Designing a minibinder against bis(5'-nucleosyl)-tetraphosphatase

The target is bis(5'-nucleosyl)-tetraphosphatase [asymmetrical] from a Myxococcales bacterium.

Target sequence: MLYERSCGVIPFRRREGVIEFLLLHSAMVRNPDAAWEFPKGSLEEGESEQDAALRELREEAHISAVNLLPDFRDQVHYGYRRAGREIDKTVVFFLGEVEGDGVLPAEAPTREHRPHPSEGIWYVWATERDAMRRLFHPGMRKLLGRATFFLHEHDRIARRRRRRRETR

Starting binder sequence: MNREIRRVLDEMQAIIRELKDANDEEFEELEEQLQDLADELEEMPGMTEQDYAEFIEIYSDYKKIKRRHRRRR

All structures and outcomes here are computed predictions, and no binding was measured.

Round 1. What does I56G, in the binder's third helix, do to the starting design?

Prediction: Affinity stays about the same. Ile56 lies against the target's Ala35 and Phe136, and glycine, having no side chain, gives up both. The second helix also shifts its contacts, with binder Gln35 and Asp36 engaging target Arg30 while binder Ala38 leaves target Met28. Such gains may offset the losses. The starting design remains the current lead.

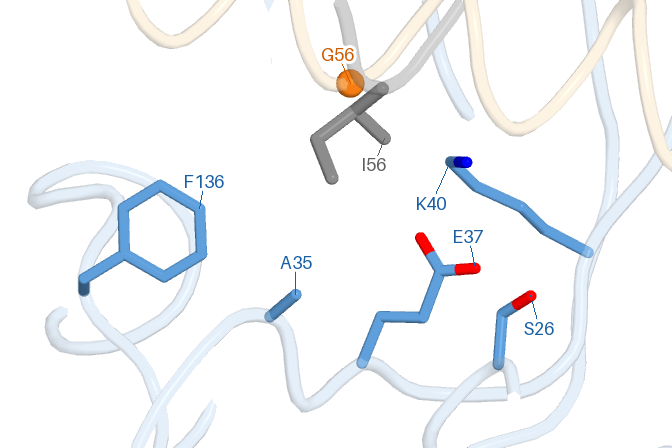
I56G with target Ala35 and Phe136 among the residues drawn; in the close-ups the old side chain is gray, the new one orange and the target's residues blue. Here and below, any dashes link polar atoms that lie close in one sampled model; the text counts only contacts that most of the models share.

Round 2. How does the binder respond to R17F in its first helix?

Prediction: It is expected to bind about as well as the current lead. Arg17 only grazes target Ala83, and the phenylalanine ring finds no lasting partner. The position seems peripheral, and the mutation is dropped.

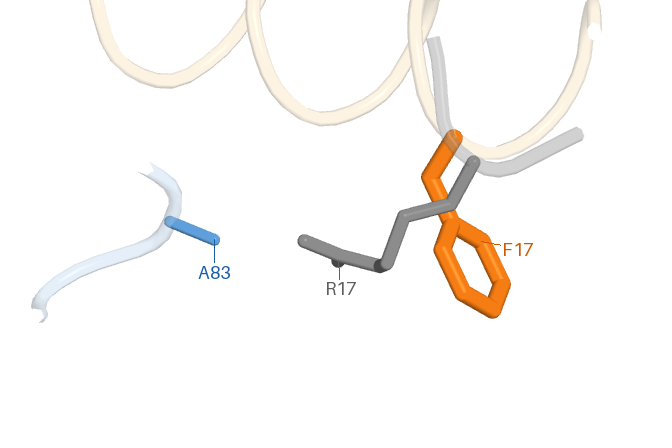
R17F beside target Ala83.

Round 3. What follows from Y52M in the third helix?

Prediction: Affinity holds level. Binder Tyr52 rests on target Phe136, and methionine does the same. A flexible nonpolar chain can apparently stand in for the aromatic ring, but it brings no advantage, so Tyr52 stays.

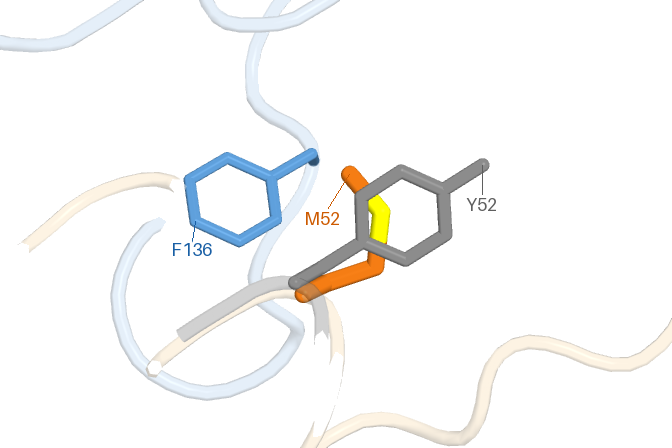
Y52M beside target Phe136.

Round 4. What happens with D61A, further along that helix?

Prediction: No real change in affinity is expected. Binder Asp61 forms a salt bridge with target Arg82, which alanine cannot make. Elsewhere, binder Ile56 picks up target Glu37, and binder Glu42 stops lying against target Arg30. The bridge may be worth little, as is common for charge pairs exposed to water. Asp61 is retained.

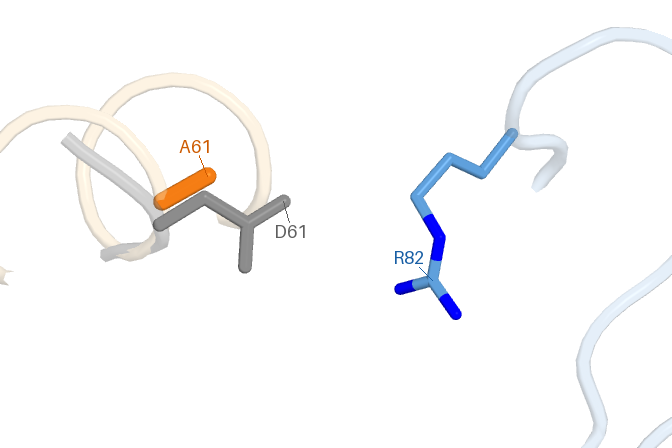
D61A beside target Arg82.

Round 5. And what about D61E at the same position?

Prediction: This variant is expected to match the current lead. Glutamate keeps the negative charge on a longer chain, yet forms no steady contact with target Arg82. Both replacements lose the bridge without an evident cost, which suggests it is dispensable. The lead is unchanged.

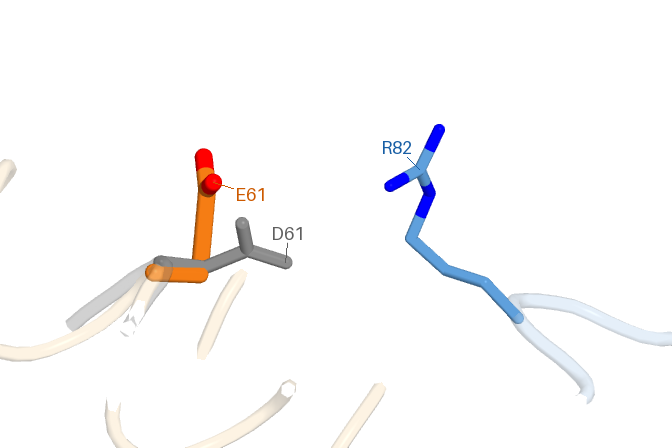
D61E beside target Arg82.

Round 6. What is the effect of H69N, near the binder's C-terminus?

Prediction: Affinity is essentially unaffected. Neither histidine nor asparagine makes a lasting contact with the target, so there is little at the interface to gain or lose. His69 stays.

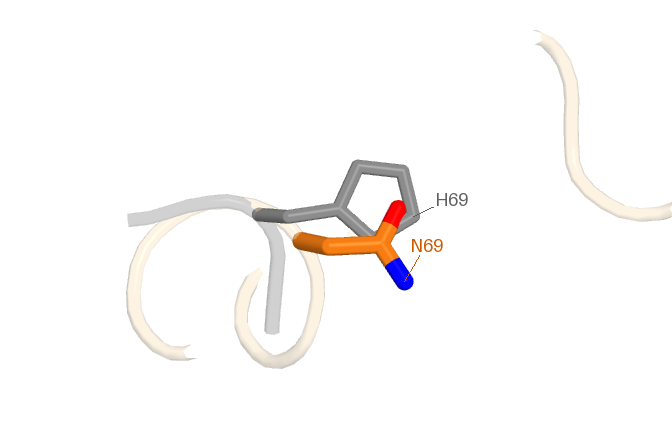
H69N, with no target residue near enough to be drawn.

Round 7. How do R17Q in the first helix and Y62L in the third fare together?

Prediction: The pair is expected to leave affinity much as it is. Binder Gln17 brushes target Ala83, just as arginine does. Binder Tyr62 sits against target Met28, which the smaller leucine hardly reaches. That looser fit seems tolerable in this combination, but neither mutation is kept.

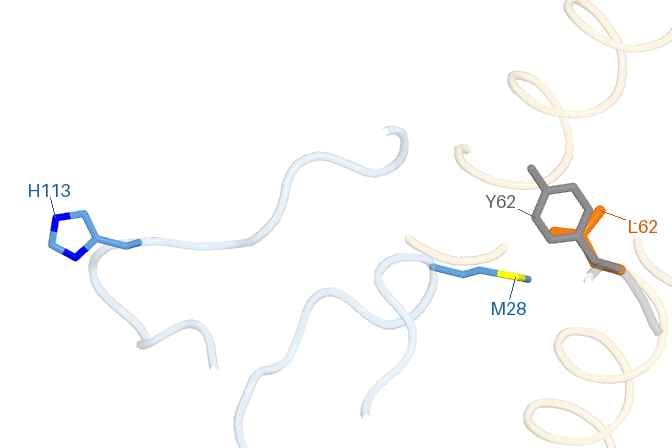
Y62L with target Met28 and His113.

Round 8. What does E54T, in the third helix, do?

Prediction: It is expected to enhance affinity. Binder Glu54 lies against target Arg81, whereas threonine makes a hydrogen bond to that residue's backbone. Binder Gln13 also gains a hydrogen bond to the backbone of target Ala83, and binder Gln50 settles against target Tyr80. A short side chain with a hydroxyl plausibly lets the helix nestle closer to this target strand and its exposed backbone groups. The E54T design becomes the current lead.

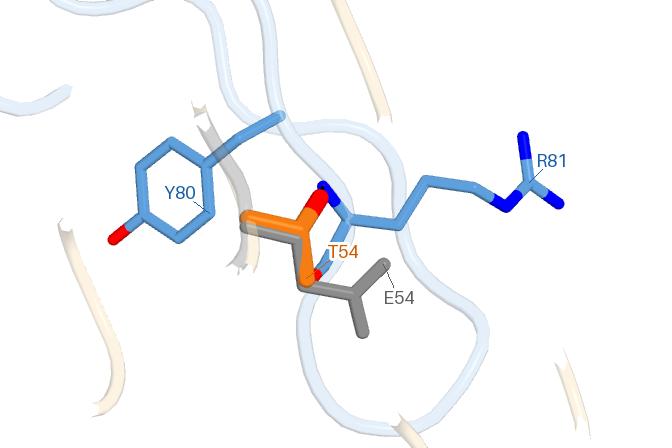
E54T with target Tyr80 and Arg81.

Round 9. What comes of pairing E49I with I56F, both in the third helix?

Prediction: Affinity is comparable to that of the current lead. Binder Ile49 keeps the glutamate's contact with target Pro138 and adds His137. In this lead, binder Ile56 only skims target Ala35, Glu37 and Lys40, while phenylalanine rests on Ala35. A hydrogen bond from binder Lys64 to target Ser42 disappears, perhaps cancelling any gain from the added nonpolar contact. Both mutations are set aside.

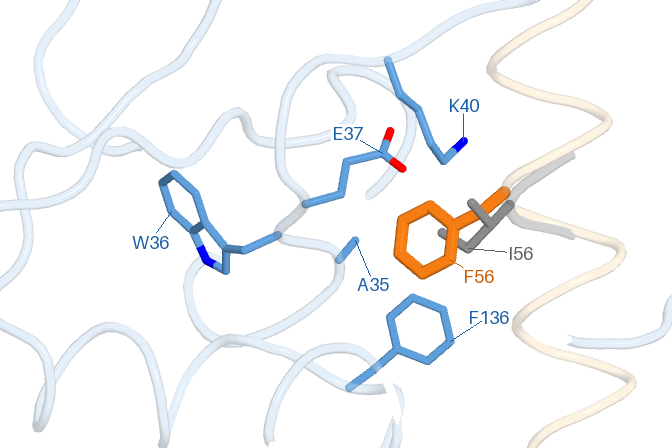
I56F with target Ala35, Trp36, Glu37, Lys40 and Phe136.

Round 10. How does I56M perform on the current lead?

Prediction: The design is expected to bind neither better nor worse. Unbranched methionine reaches further than isoleucine and turns light touches on target Ala35 and Glu37 into firmer contact. That is apparently not enough to matter here, and Ile56 stays.

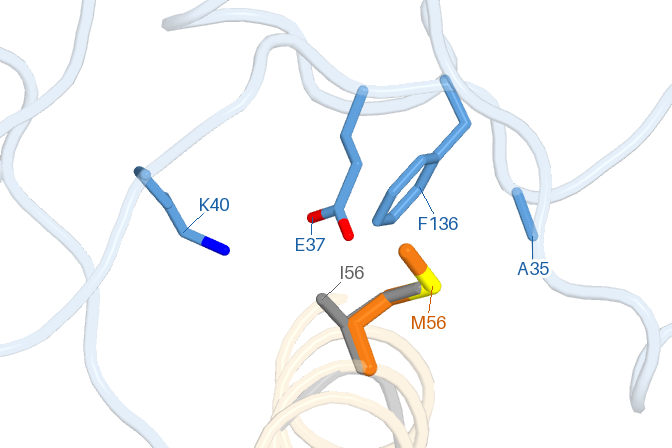
I56M with target Ala35, Glu37, Lys40 and Phe136.

Round 11. What does I56L do in the same place?

Prediction: Affinity shows no appreciable shift. Like methionine, leucine fits against target Ala35 and Glu37. With glycine also tolerated in the starting design, binder position 56 looks permissive about size and shape. The current lead stands.

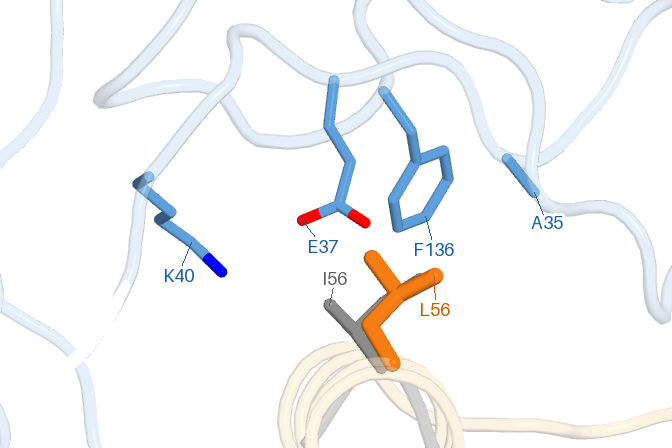
I56L with target Ala35, Glu37, Lys40 and Phe136.

Round 12. What is the result of Q50M, near the start of the third helix?

Prediction: The mutant is expected to be a stronger binder. Binder Gln50 lies on target Tyr80 and Arg81, and methionine keeps both while extending to Gly79. Glycine leaves the strand's surface open, and the neighbouring tyrosine ring and arginine stem offer nonpolar surface. Methionine probably covers this patch more comfortably than a polar amide, which must shed water to do so. Q50M joins E54T in the current lead.

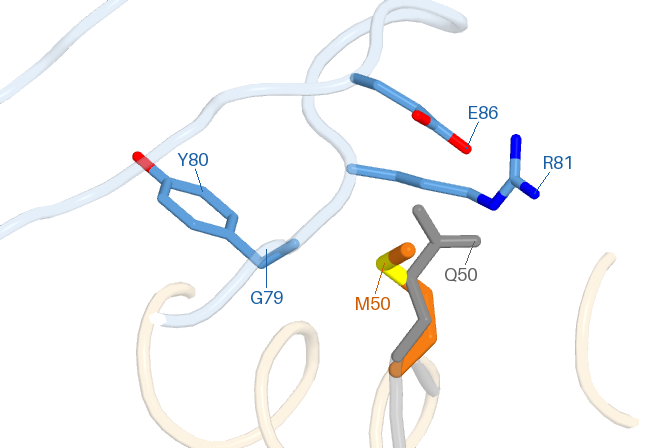
Q50M with target Gly79, Tyr80, Arg81 and Glu86.

Round 13. What happens with A53V, one helical turn further on?

Prediction: Affinity falls. Binder Ala53 sits against target Tyr78, and valine touches Tyr80 and Phe136 as well. Extra contact need not mean a better fit: the branched side chain may crowd these aromatic rings and hold the helix away from the target. Valine is also less favorable in a helix than alanine. Ala53 is kept.

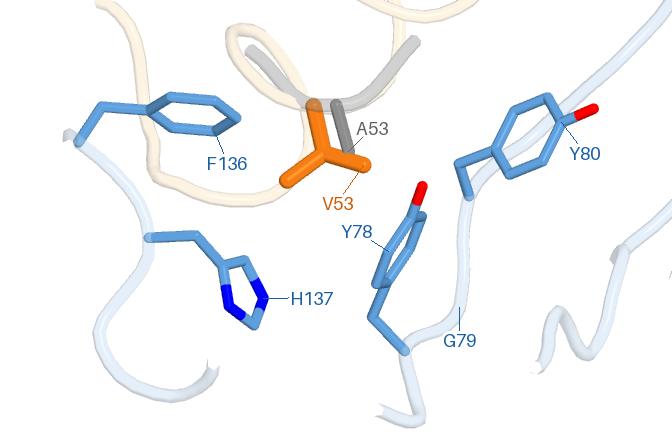
A53V with target Tyr78, Gly79, Tyr80, Phe136 and His137.

Round 14. How do the neighbouring mutations F55M and I56M act together?

Prediction: The double mutant is predicted to bind better. Binder Phe55 lies on target Met28 and Val29, whereas Met55 only brushes Ala35, and binder Tyr59 now reaches Val29. At binder position 56, isoleucine contacts target Ala35 and Phe136 in the lead, and methionine contacts Ala35 and Glu37. Binder Glu42 loses its close fit against target Arg30, and the hydrogen bond from binder Lys64 to target Ser42 goes.

Flexible side chains may let the helix settle differently against these target loops, though the contacts give no clear explanation. I56M alone made no difference on an earlier lead and F55M is not tested alone, so the credit belongs to the pair. Both enter the current lead.

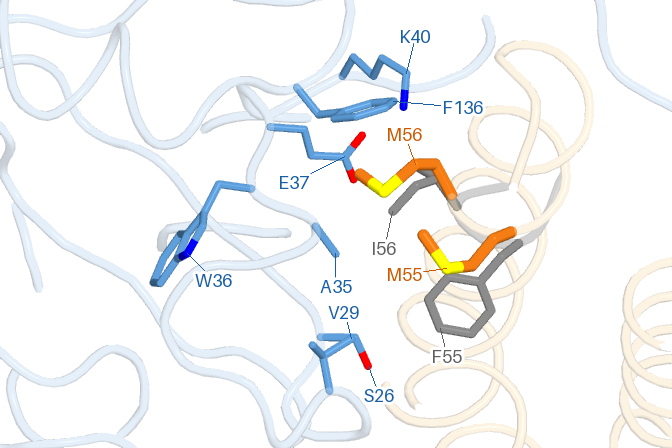
F55M and I56M with nearby target residues, including Val29, Ala35, Glu37 and Phe136.

Round 15. What does the charge reversal K66D do, late in the third helix?

Prediction: Affinity remains roughly where it was. Binder Lys66 just reaches target Ser118, and aspartate just reaches Pro109. Neither forms a salt bridge, which may be why charge matters little here. Small shifts elsewhere include the loss of a hydrogen bond from binder Glu42 to the backbone of target Asn31. Lys66 stays.

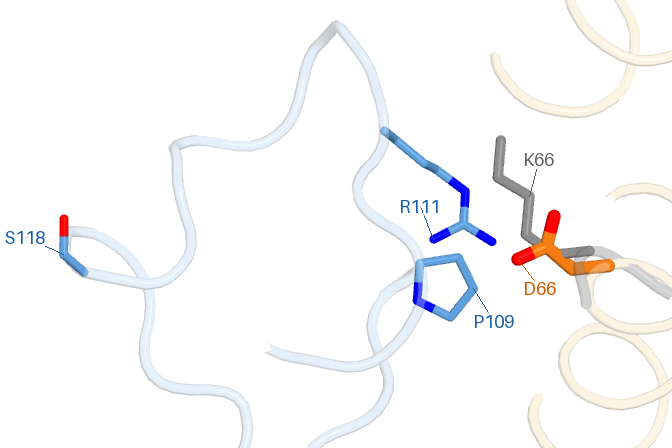
K66D with target Pro109, Arg111 and Ser118.

Round 16. What does the charge reversal E57K do, midway along that helix?

Prediction: It is expected to reduce affinity. Binder Glu57 makes a hydrogen bond to target Tyr78 and a salt bridge with Lys89, despite lying near the like-charged Glu4. Lysine pairs with Glu4 and stays against Tyr80, but gives up Tyr78 and Lys89 and brings positive charge close to target Arg82. The bridge from binder Asp61 to Arg82 also goes, although rounds 4 and 5 suggest that alone costs little. The site seems on balance to suit an acid, and Glu57 is retained.

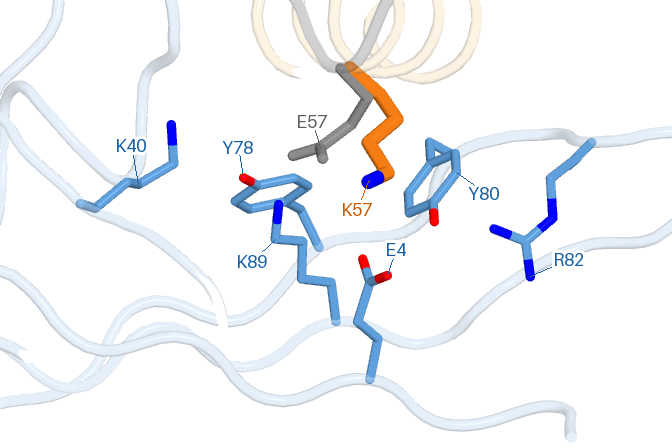
E57K with nearby target residues, including Glu4, Tyr78, Tyr80, Arg82 and Lys89.

Round 17. What is the outcome of D39E in the second helix together with A53L in the third?

Prediction: This design is expected to be a weaker binder. Binder Glu39 preserves the aspartate's salt bridge with target Arg30 and also lies along that residue. Binder Leu53 keeps target Tyr78 and reaches His137, while binder Glu49 loses target Pro138. Crowding at position 53 would agree with the valine result, but the effects of the two mutations cannot be separated. Neither is carried forward.

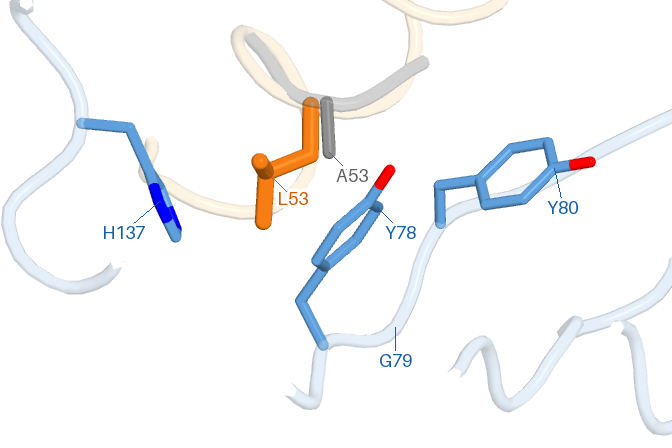
A53L with target Tyr78, Gly79, Tyr80 and His137.

The best design overall is the lead from round 14, carrying Q50M, E54T, F55M and I56M. It is predicted to bind far better than the starting design, and its interface is modelled with confidence.

Final binder sequence: MNREIRRVLDEMQAIIRELKDANDEEFEELEEQLQDLADELEEMPGMTEMDYATMMEIYSDYKKIKRRHRRRR

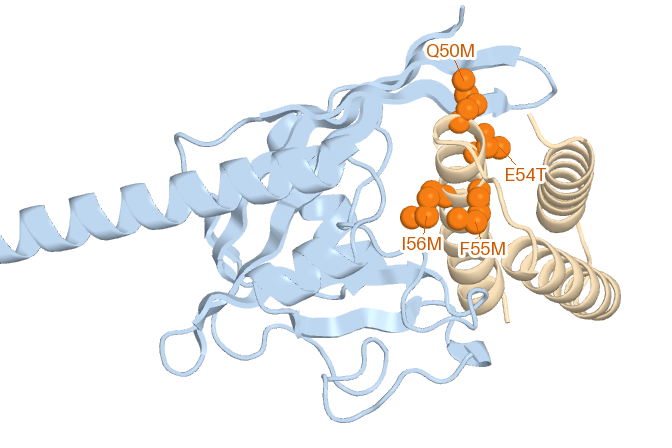
The whole final complex, with the target pale blue, the binder pale orange and the side chains that differ from the start as orange spheres.

What does this target want from a binder? The predictions favor a helix lying close against the target strand from Tyr78 to Arg82. On the binder, that means methionine at 50 to cover target Gly79, Tyr80 and Arg81, a small alanine at 53 against Tyr78, and threonine at 54 to bond with the Arg81 backbone. They also favor glutamate at binder position 57, facing target Tyr78 and Lys89, and methionines at 55 and 56 as a pair near target Ala35 and Glu37.

Other contacts support this core in the model. Binder Leu34, Ala38, Tyr59 and Tyr62 gather around target Met28, and tyrosine or methionine at 52 covers target Phe136. Binder Asp39 and Glu42 hold the target loop at Arg30 and Asn31, while binder Lys63 and Arg67 meet the acidic target residues Glu37, Glu59 and Glu60. Most of these are not tested individually, so their importance is less certain.

The predictions argue against extra bulk at binder position 53 and against lysine at 57. They show little to gain from the substitutions tried at binder positions 17, 61, 66 and 69, or from changing 56 alone.